Scientist: The target is an RHS repeat protein from a Polyangiaceae bacterium, possibly a single domain of it.

Target sequence: MDSGDVLASTDALGRVIAFGVDALRRVKTRTDTHAGKSLTTTWTWDTAPNGIGRLHMLESPDGIKTYTYSKRGQLEGMTLSVAGESFTARMTYDDVGRPKALQYPQPLGALPFGVTYEHDQHGHRIGVRDTYTNDAYWR

Starting minibinder: MKKRLYLSKKLLITFAEATVSFIPDEEDRARAKSTFLEVLEEESKKFSKNGKLDKVRVFRKYFKEFYANQ

The two are predicted to dock like this:
């Protein structure tokens, strides 16, 4: 198996990185150990609604990422939780599952940012635009 | 009137990682990550305020560069 996980390694600074996997060999834990102290990252799979086979949560020392999925199984949201605050990026889709709009997190009072995707009647992408300025990123 | 949000490089990278997760193709995700990091470096040289960068400016630049190579 050419792409199997590395179970443990030591970097040039003497840090030990260890991985745990689930029964399907998907990463489940990562533990970074140095000088007797450990930091753990955890992946939780399969537990999101509409998300069998997909990542639900990634918990790390830097924060928590939580993923949500549409009824079609497409990723529709990611929430970053850091220091008691939550920030969500969202993708909306049209009736046939094509990307329609990406909205970046907007903390209270902040200038919004987002991207709008345009398609013709045959499903071909004909535009990518800034939602708030209408300037084209692609046309 | 809404205000511009200035964020650290680390937090901007975290937001970029969150939003590239919406890109289904692995090669496009790799290109998106690389493009974002290049934009972040360029913006840091010119527009940093106390080690922070304007989120909206950075992401607008990123989208311009990412789609220019399509």
């Amino acid at each position: 198996m050419d792409s199997g996980d590395v179970l443990a390694s030591t970097d040039a600074l003497g840090r030990v990185i260890a991985f745990g996997v689930d029964a399907l060999r998907r990463v489940k834990t990562r533990t970074d150990t140095h000088a007797g102290k450990s930091l753990t990252t955890t992946w939780t799979w399969d537990t999101a609604p509409n998300g069998i086979g997909r990542l639900h949560m990634l918990e790390s020392p830097d924060g928590i990422k939580t993923y949500t999925y549409s009824k079609r199984g497409q990723l529709e949201g990611m929430t970053l939780s850091v220091a008691g605050e939550s920030f969500t990026a969202r993708m909306t889709y049209d009736d046939v599952g094509r990307p329609k709009a990406l909205q970046y997190p907007q903390p209270l009072g902040a200038l919004p940012f987002g991207v709008t995707y345009e398609h013709d009647q045959h499903g071909h992408r004909i535009g990518v635009r800034d939602t708030y300025t209408n300037d084209a990123y692609w046309r | 009137m809404k205000k511009r949000l200035y964020l650290s490089k680390k937090l901007l990278i975290t937001f970029a990682e969150a939003t590239v997760s919406f890109i289904p193709d692995e090669e496009d995700r790799a290109r998106a990550k690389s493009t974002f990091l290049e934009v972040l470096e360029e913006e840091s040289k010119k527009f940093s305020k106390n080690g922070k960068l304007d989120k909206v400016r950075v992401f607008r630049k990123y989208f311009k560069e990412f789609y220019a190579n399509q």

Colleague: The structures and outcomes here are all computed, from predictions of the binding interface, and none is measured.

Scientist: The first candidate is F22M. Phe22, in the binder's first helix, rests against the target's Leu75, Glu76, Gly77, Ala89, Arg90, Met91 and Leu102. What happens?

Colleague: Computed binding goes down, so the starting design remains the parent. Met22 reaches the same patch apart from Glu76, while the binder's Lys3 loses its backbone hydrogen bonds to the target's Gly109 and Leu111. A flexible chain probably covers this largely nonpolar surface less well than a flat ring.

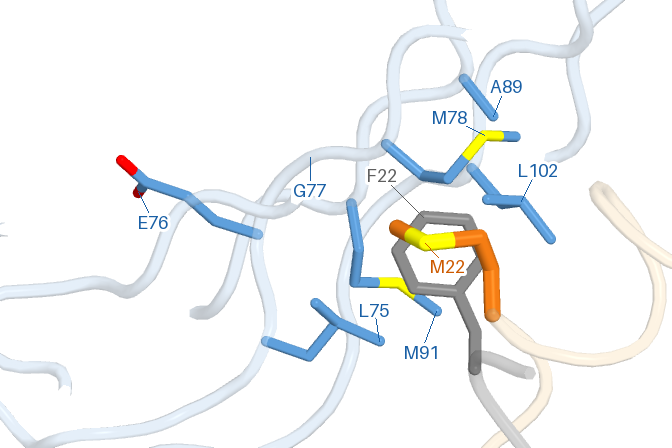
F22M beside the target's Leu75, Ala89, Met91 and Leu102, with the old side chain gray, the new one orange and target residues blue. Throughout, dashed lines are the polar contacts of just the one model drawn; only those that persist from model to model count as bonds in the text.

Scientist: What about F22L with Y67D? The binder's Tyr67, in its third helix, lies against the target's Val128, Tyr137 and Trp138.

Colleague: Predicted binding is far weaker, and no reliable bound arrangement emerges. Removing both rings and placing a charge by a hydrophobic surface may be too much, though the substitutions can't be judged separately.

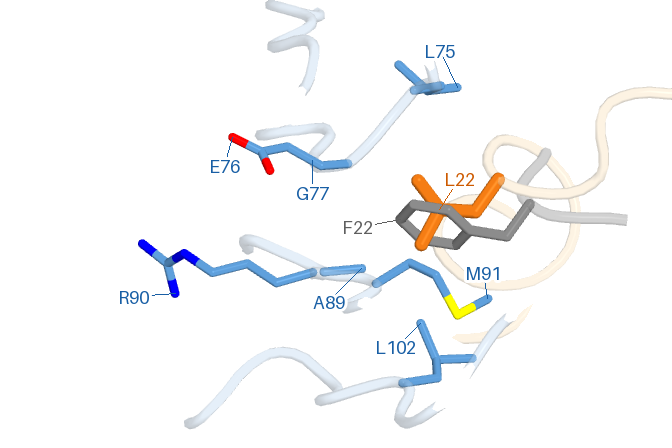
F22L with the target's Leu75, Ala89, Met91 and Leu102.

Scientist: And F22V alone, at that same patch around the target's Met91?

Colleague: It is inferior by the score. Val22 touches only Met91, and is presumably too short to span the surface the ring covers.

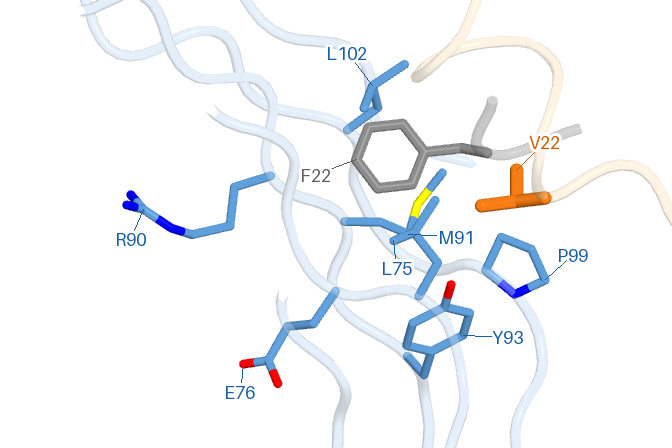
F22V with the target's Leu75, Met91, Tyr93 and Leu102.

Scientist: Next is R60H. The binder's Arg60, in the third helix, leans on the target's Phe113 and forms a salt bridge with Asp130.

Colleague: Computed binding goes down sharply. His60 still meets Phe113 and hydrogen-bonds to the target's Tyr137, but the salt bridge is gone. Shorter and mostly neutral, histidine likely can't replace arginine's reach and charge.

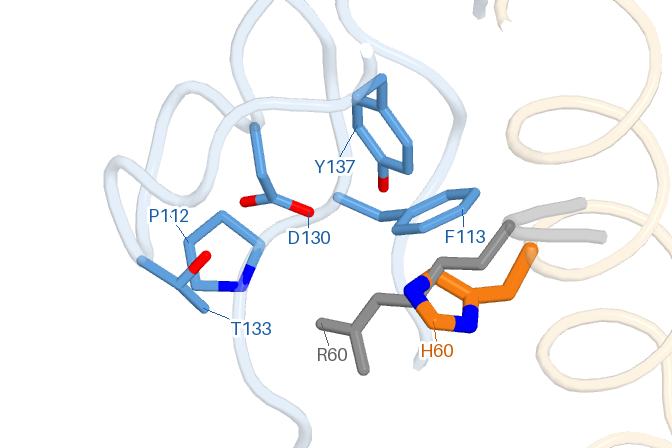
R60H with the target's Phe113, Asp130 and Tyr137.

Scientist: How about E17D with F59L? The binder's Glu17 makes a salt bridge with the target's Lys65, and its Phe59 sits against the target's Tyr104 and Phe113.

Colleague: This candidate is predicted to bind more tightly and becomes the parent. Leu59 keeps both aromatic neighbours, while Asp17 only grazes Lys65. Leucine seems sufficient for that hydrophobic spot, but the contacts don't explain the gain, and neither substitution can be credited alone.

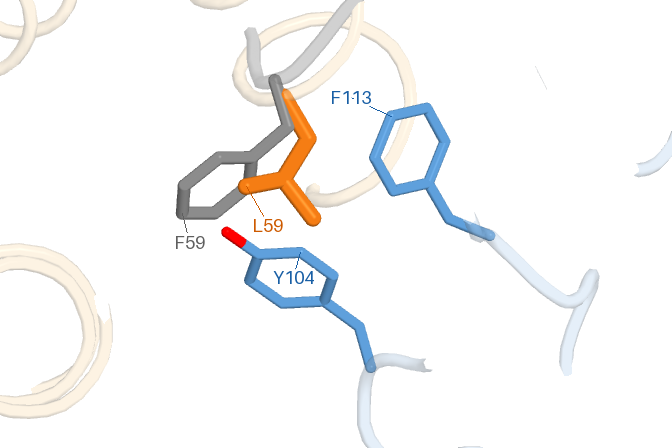
F59L with the target's Tyr104 and Phe113.

Scientist: On that parent, what does K64L do? Lys64, in the binder's third helix, touches the target's Tyr137.

Colleague: It is predicted to diminish binding and is dropped. Leu64 still touches Tyr137, so the local contacts offer no clear reason. Farther off, the binder's N-terminal loop loses some of its hold on the target's Gly109, Ala110 and Leu111.

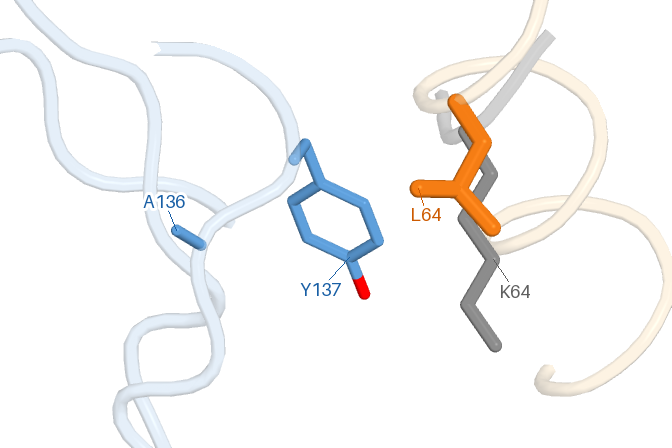
K64L with the target's Ala136 and Tyr137.

Scientist: Then K55H. The binder's Lys55, also in the third helix, hydrogen-bonds to the backbone of the target's Pro105.

Colleague: Predicted binding is essentially unchanged, and the parent stays. His55 lies against the target's Pro107 instead, which may offset the missing hydrogen bond.

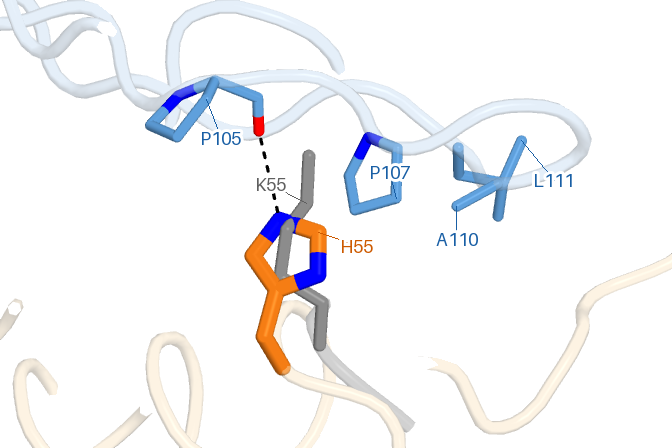
K55H with the target's Pro105, Pro107, Ala110 and Leu111.

Scientist: What of L11H with V56L? The binder's Leu11 contacts the target's Leu80 and Phe87, and its Val56 contacts the target's Leu111 and Phe113.

Colleague: The candidate is about level by the score and isn't kept. Leu56 retains valine's partners, whereas His11 finds no lasting contact. Leucine's packing at position 11 may be dispensable, although opposing effects could be cancelling.

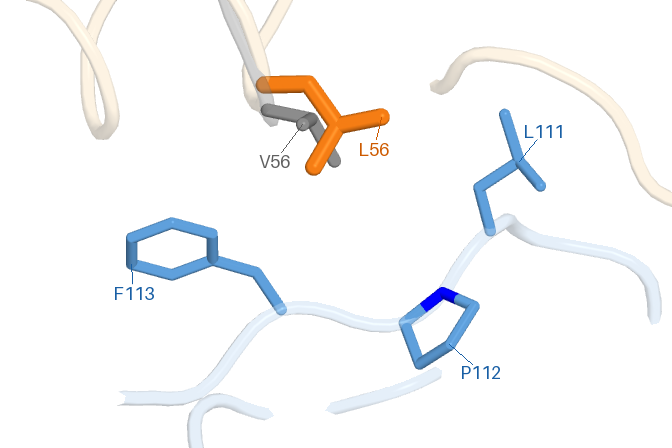
V56L with the target's Leu111, Pro112 and Phe113.

Scientist: Now F63D. Phe63, in the binder's third helix, nestles among the target's Tyr104, Phe113, Val115 and Tyr137.

Colleague: That is predicted to bind much more weakly, and the binder can't be placed with confidence. Burying a small charged group among hydrophobic side chains is probably very costly.

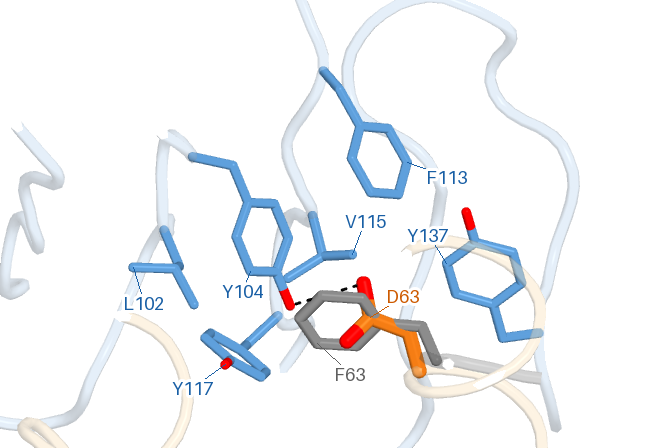
F63D with the target's Tyr104, Phe113, Val115 and Tyr137.

Scientist: Suppose F22Y comes with Y67S. The binder's Phe22 covers the target's Met91 patch, and its Tyr67 meets the target's Val128, Tyr137 and Trp138.

Colleague: Predicted binding is weaker, and the binder settles in a shifted position. Tyr22 now lies by the target's Pro99, Tyr117 and Arg125, while Ser67 hydrogen-bonds to Trp138. The added hydroxyl may not suit the original patch, or the lost ring at 67 may let the binder slide; the pair doesn't tell us which.

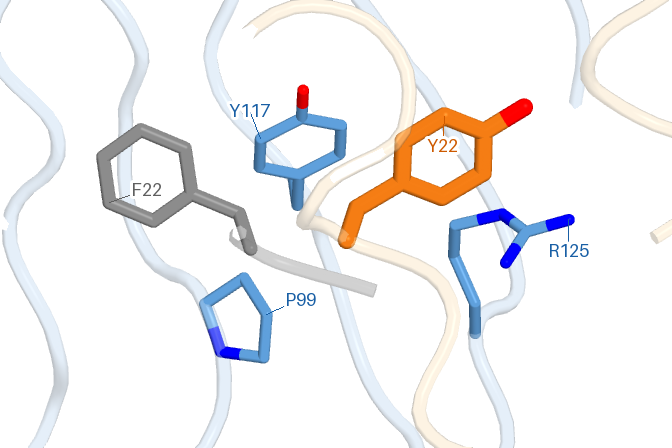
F22Y with the target's Pro99, Tyr117 and Arg125, the old binder overlaid on the new pose.

Scientist: And K55L with Q70R? The binder's Lys55 bonds to the target's Pro105 backbone, and its terminal Gln70 hydrogen-bonds to the target's Arg125 and rests on Trp138.

Colleague: Computed binding holds roughly steady, so the parent remains. Leu55 only brushes Pro105, and Arg70 hardly reaches Trp138. Both hydrogen bonds disappear, suggesting that neither is essential.

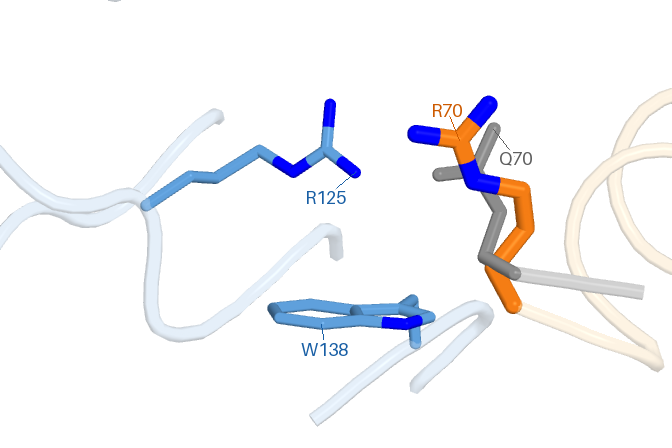
Q70R with the target's Arg125 and Trp138.

Scientist: What does L11Q do? That is the leucine in the binder's first helix that touches the target's Leu80 and Phe87.

Colleague: It is superior by the score and is carried forward as the parent. Gln11 hydrogen-bonds to the target's Glu85. Its flexible amide may supply a polar contact that neither leucine nor histidine makes here. Elsewhere, the binder's Tyr67 gains a hydrogen bond to the target's Tyr117, its Phe63 trades the target's Tyr104 for Leu102, and its Lys55 loses the Pro105 bond, so the effect may not be purely local.

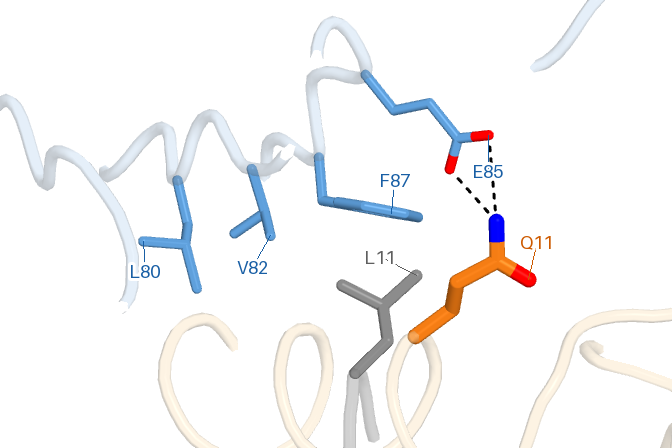
L11Q with the target's Leu80, Val82, Glu85 and Phe87.

Scientist: Next come N50G and K55T together. Asn50, in a binder loop, has no regular target partner, and Lys55 now just skims the target's Tyr104, Pro105 and Gln106.

Colleague: The pair is predicted to diminish binding and isn't kept. Neither new residue holds a contact, and the binder's Tyr67 loses its bond to the target's Tyr117. Glycine could loosen the loop, or threonine could disturb the helix, but this candidate can't separate them.

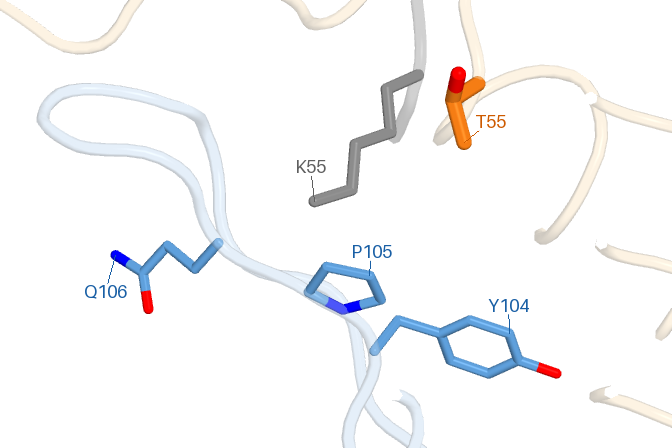
K55T with the target's Tyr104, Pro105 and Gln106.

Scientist: What about D17G? In this parent, the binder's Asp17 does form a salt bridge with the target's Lys65.

Colleague: Predicted binding is much weaker. Gly17 has no stable contact with the target. The likely cost is the lost charge pair, perhaps compounded by glycine's tendency to destabilize a helix.

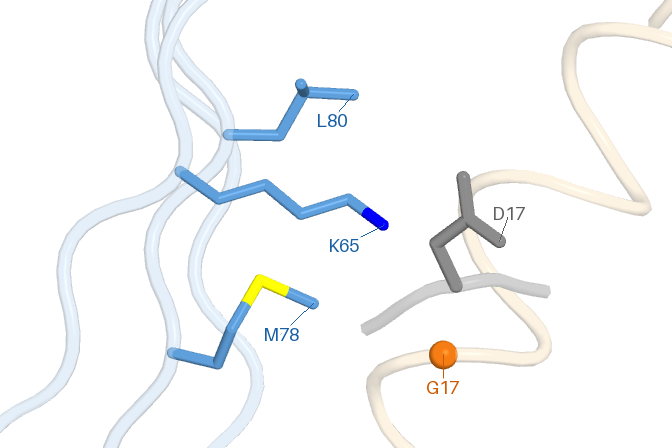
D17G with the target's Lys65, Met78 and Leu80.

Scientist: And K55T by itself, replacing the lysine that skims the target's Tyr104, Pro105 and Gln106?

Colleague: Computed binding goes down, so this substitution is unfavorable even without N50G. Thr55 makes no lasting contact, and the binder's Tyr67 again loses its bond to the target's Tyr117. Histidine and leucine appear tolerated here on the earlier parent, so lost charge is an unconvincing explanation. Threonine's short, beta-branched side chain may suit the helix poorly.

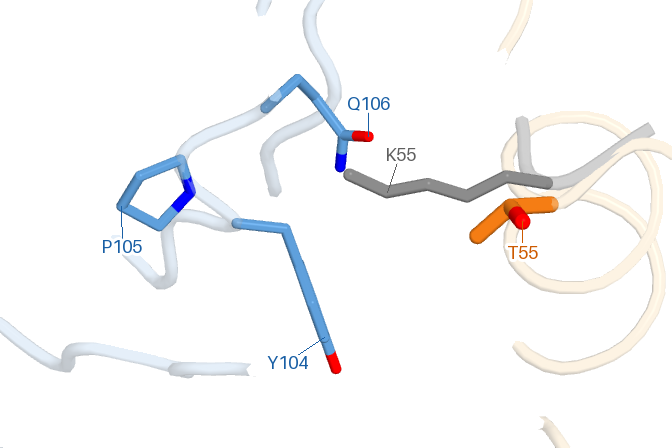
K55T with the target's Tyr104, Pro105 and Gln106.

Scientist: How does F22M fare on the current parent? The binder's Phe22 still covers the target's patch around Leu75, Met91 and Leu102.

Colleague: It is again predicted to bind more weakly. Met22 keeps all the ring's neighbours and adds the target's Met78, but the binder shifts and its Lys3 loses the backbone bonds to the target's Gly109 and Leu111. The rigid ring may help set the binder's position, which simply touching the same residues doesn't achieve.

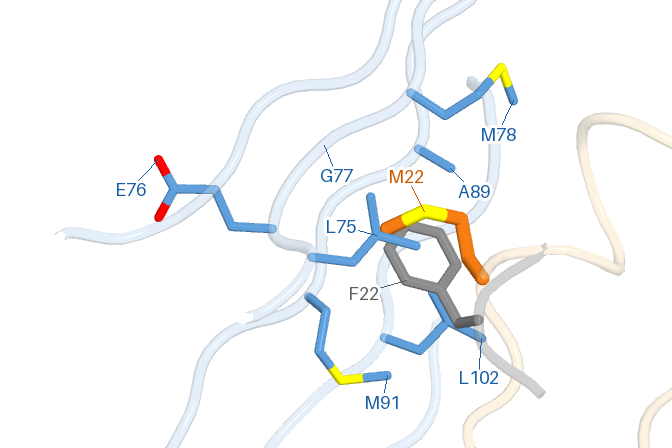
F22M with the target's Leu75, Met78, Met91 and Leu102.

Scientist: Then F63L. The binder's Phe63 now sits among the target's Leu102, Phe113, Val115 and Tyr137.

Colleague: That candidate is far inferior by the score. Leu63 keeps those neighbours except Leu102, and hydrogen bonds from the binder's Thr19 and Tyr67 to the target's Tyr104 and Tyr117, respectively, are lost. Hydrophobicity alone seems insufficient; the site probably needs a broad, flat side chain.

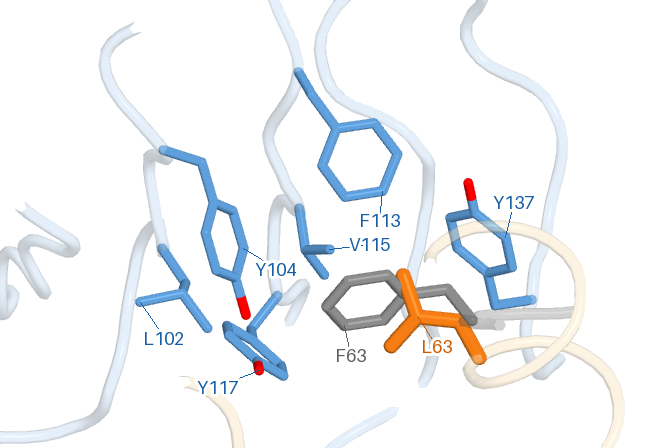
F63L with the target's Leu102, Phe113, Val115 and Tyr137.

Scientist: And F63H, replacing the same ring between the target's Leu102, Phe113, Val115 and Tyr137?

Colleague: Predicted binding is weaker, though by less than with leucine, and the parent stays. His63 contacts the target's Tyr104, Phe113, Val115 and Tyr137. A flat ring plausibly preserves some of the fit, but this one is smaller and more polar than phenylalanine's.

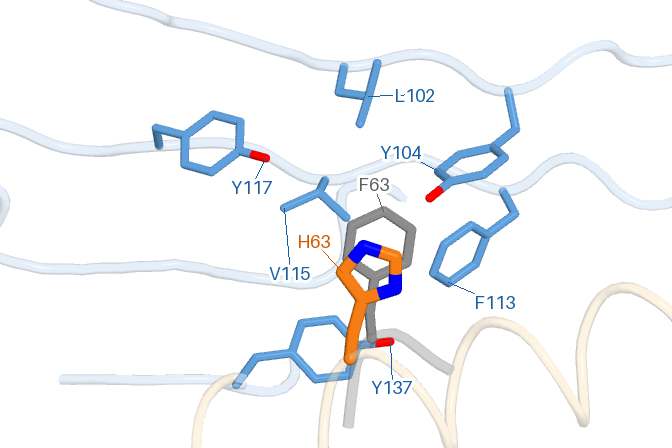
F63H with the target's Tyr104, Phe113, Val115 and Tyr137.

Scientist: Which design comes out best overall?

Colleague: The one carrying L11Q, E17D and F59L. It is predicted to bind more tightly than the starting design, with a confidently modelled interface.

Its sequence is: MKKRLYLSKKQLITFADATVSFIPDEEDRARAKSTFLEVLEEESKKFSKNGKLDKVRVLRKYFKEFYANQ

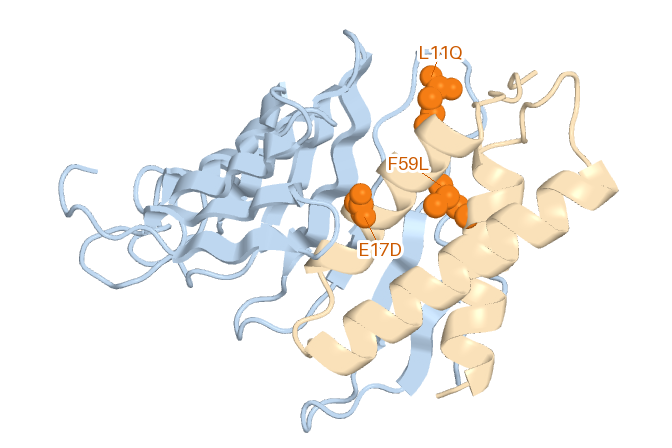
The whole final complex, with the target pale blue, the binder pale orange and the side chains changed by L11Q, E17D and F59L as orange spheres.

Scientist: So what does this target want from a binder?

Colleague: The predictions favor phenylalanine at binder positions 22 and 63, the former over the target's Leu75, Met91 and Leu102, the latter among its Phe113, Val115 and Tyr137. They also favor complementary charges: the binder's Arg60 opposite the target's Asp130, and an acidic residue at 17 opposite the target's Lys65. At binder position 11, they prefer glutamine, which reaches the target's Glu85.

Leucine serves at binder position 59, against the target's Tyr104 and Phe113, and Lys64 is preferred to leucine. The binder's Tyr67 looks worth keeping beside the target's Trp138, although it is only ever changed together with position 22. The backbone bonds from the binder's Lys3 to the target's Gly109 and Leu111 also look worth preserving, since several lower-scoring candidates lose one or both. Binder positions 56 and 70 seem more forgiving, judging from paired substitutions.

Above all, the predictions argue against smaller or more polar replacements for Phe22 and Phe63, and against glycine at 17, histidine at 60 or threonine at 55.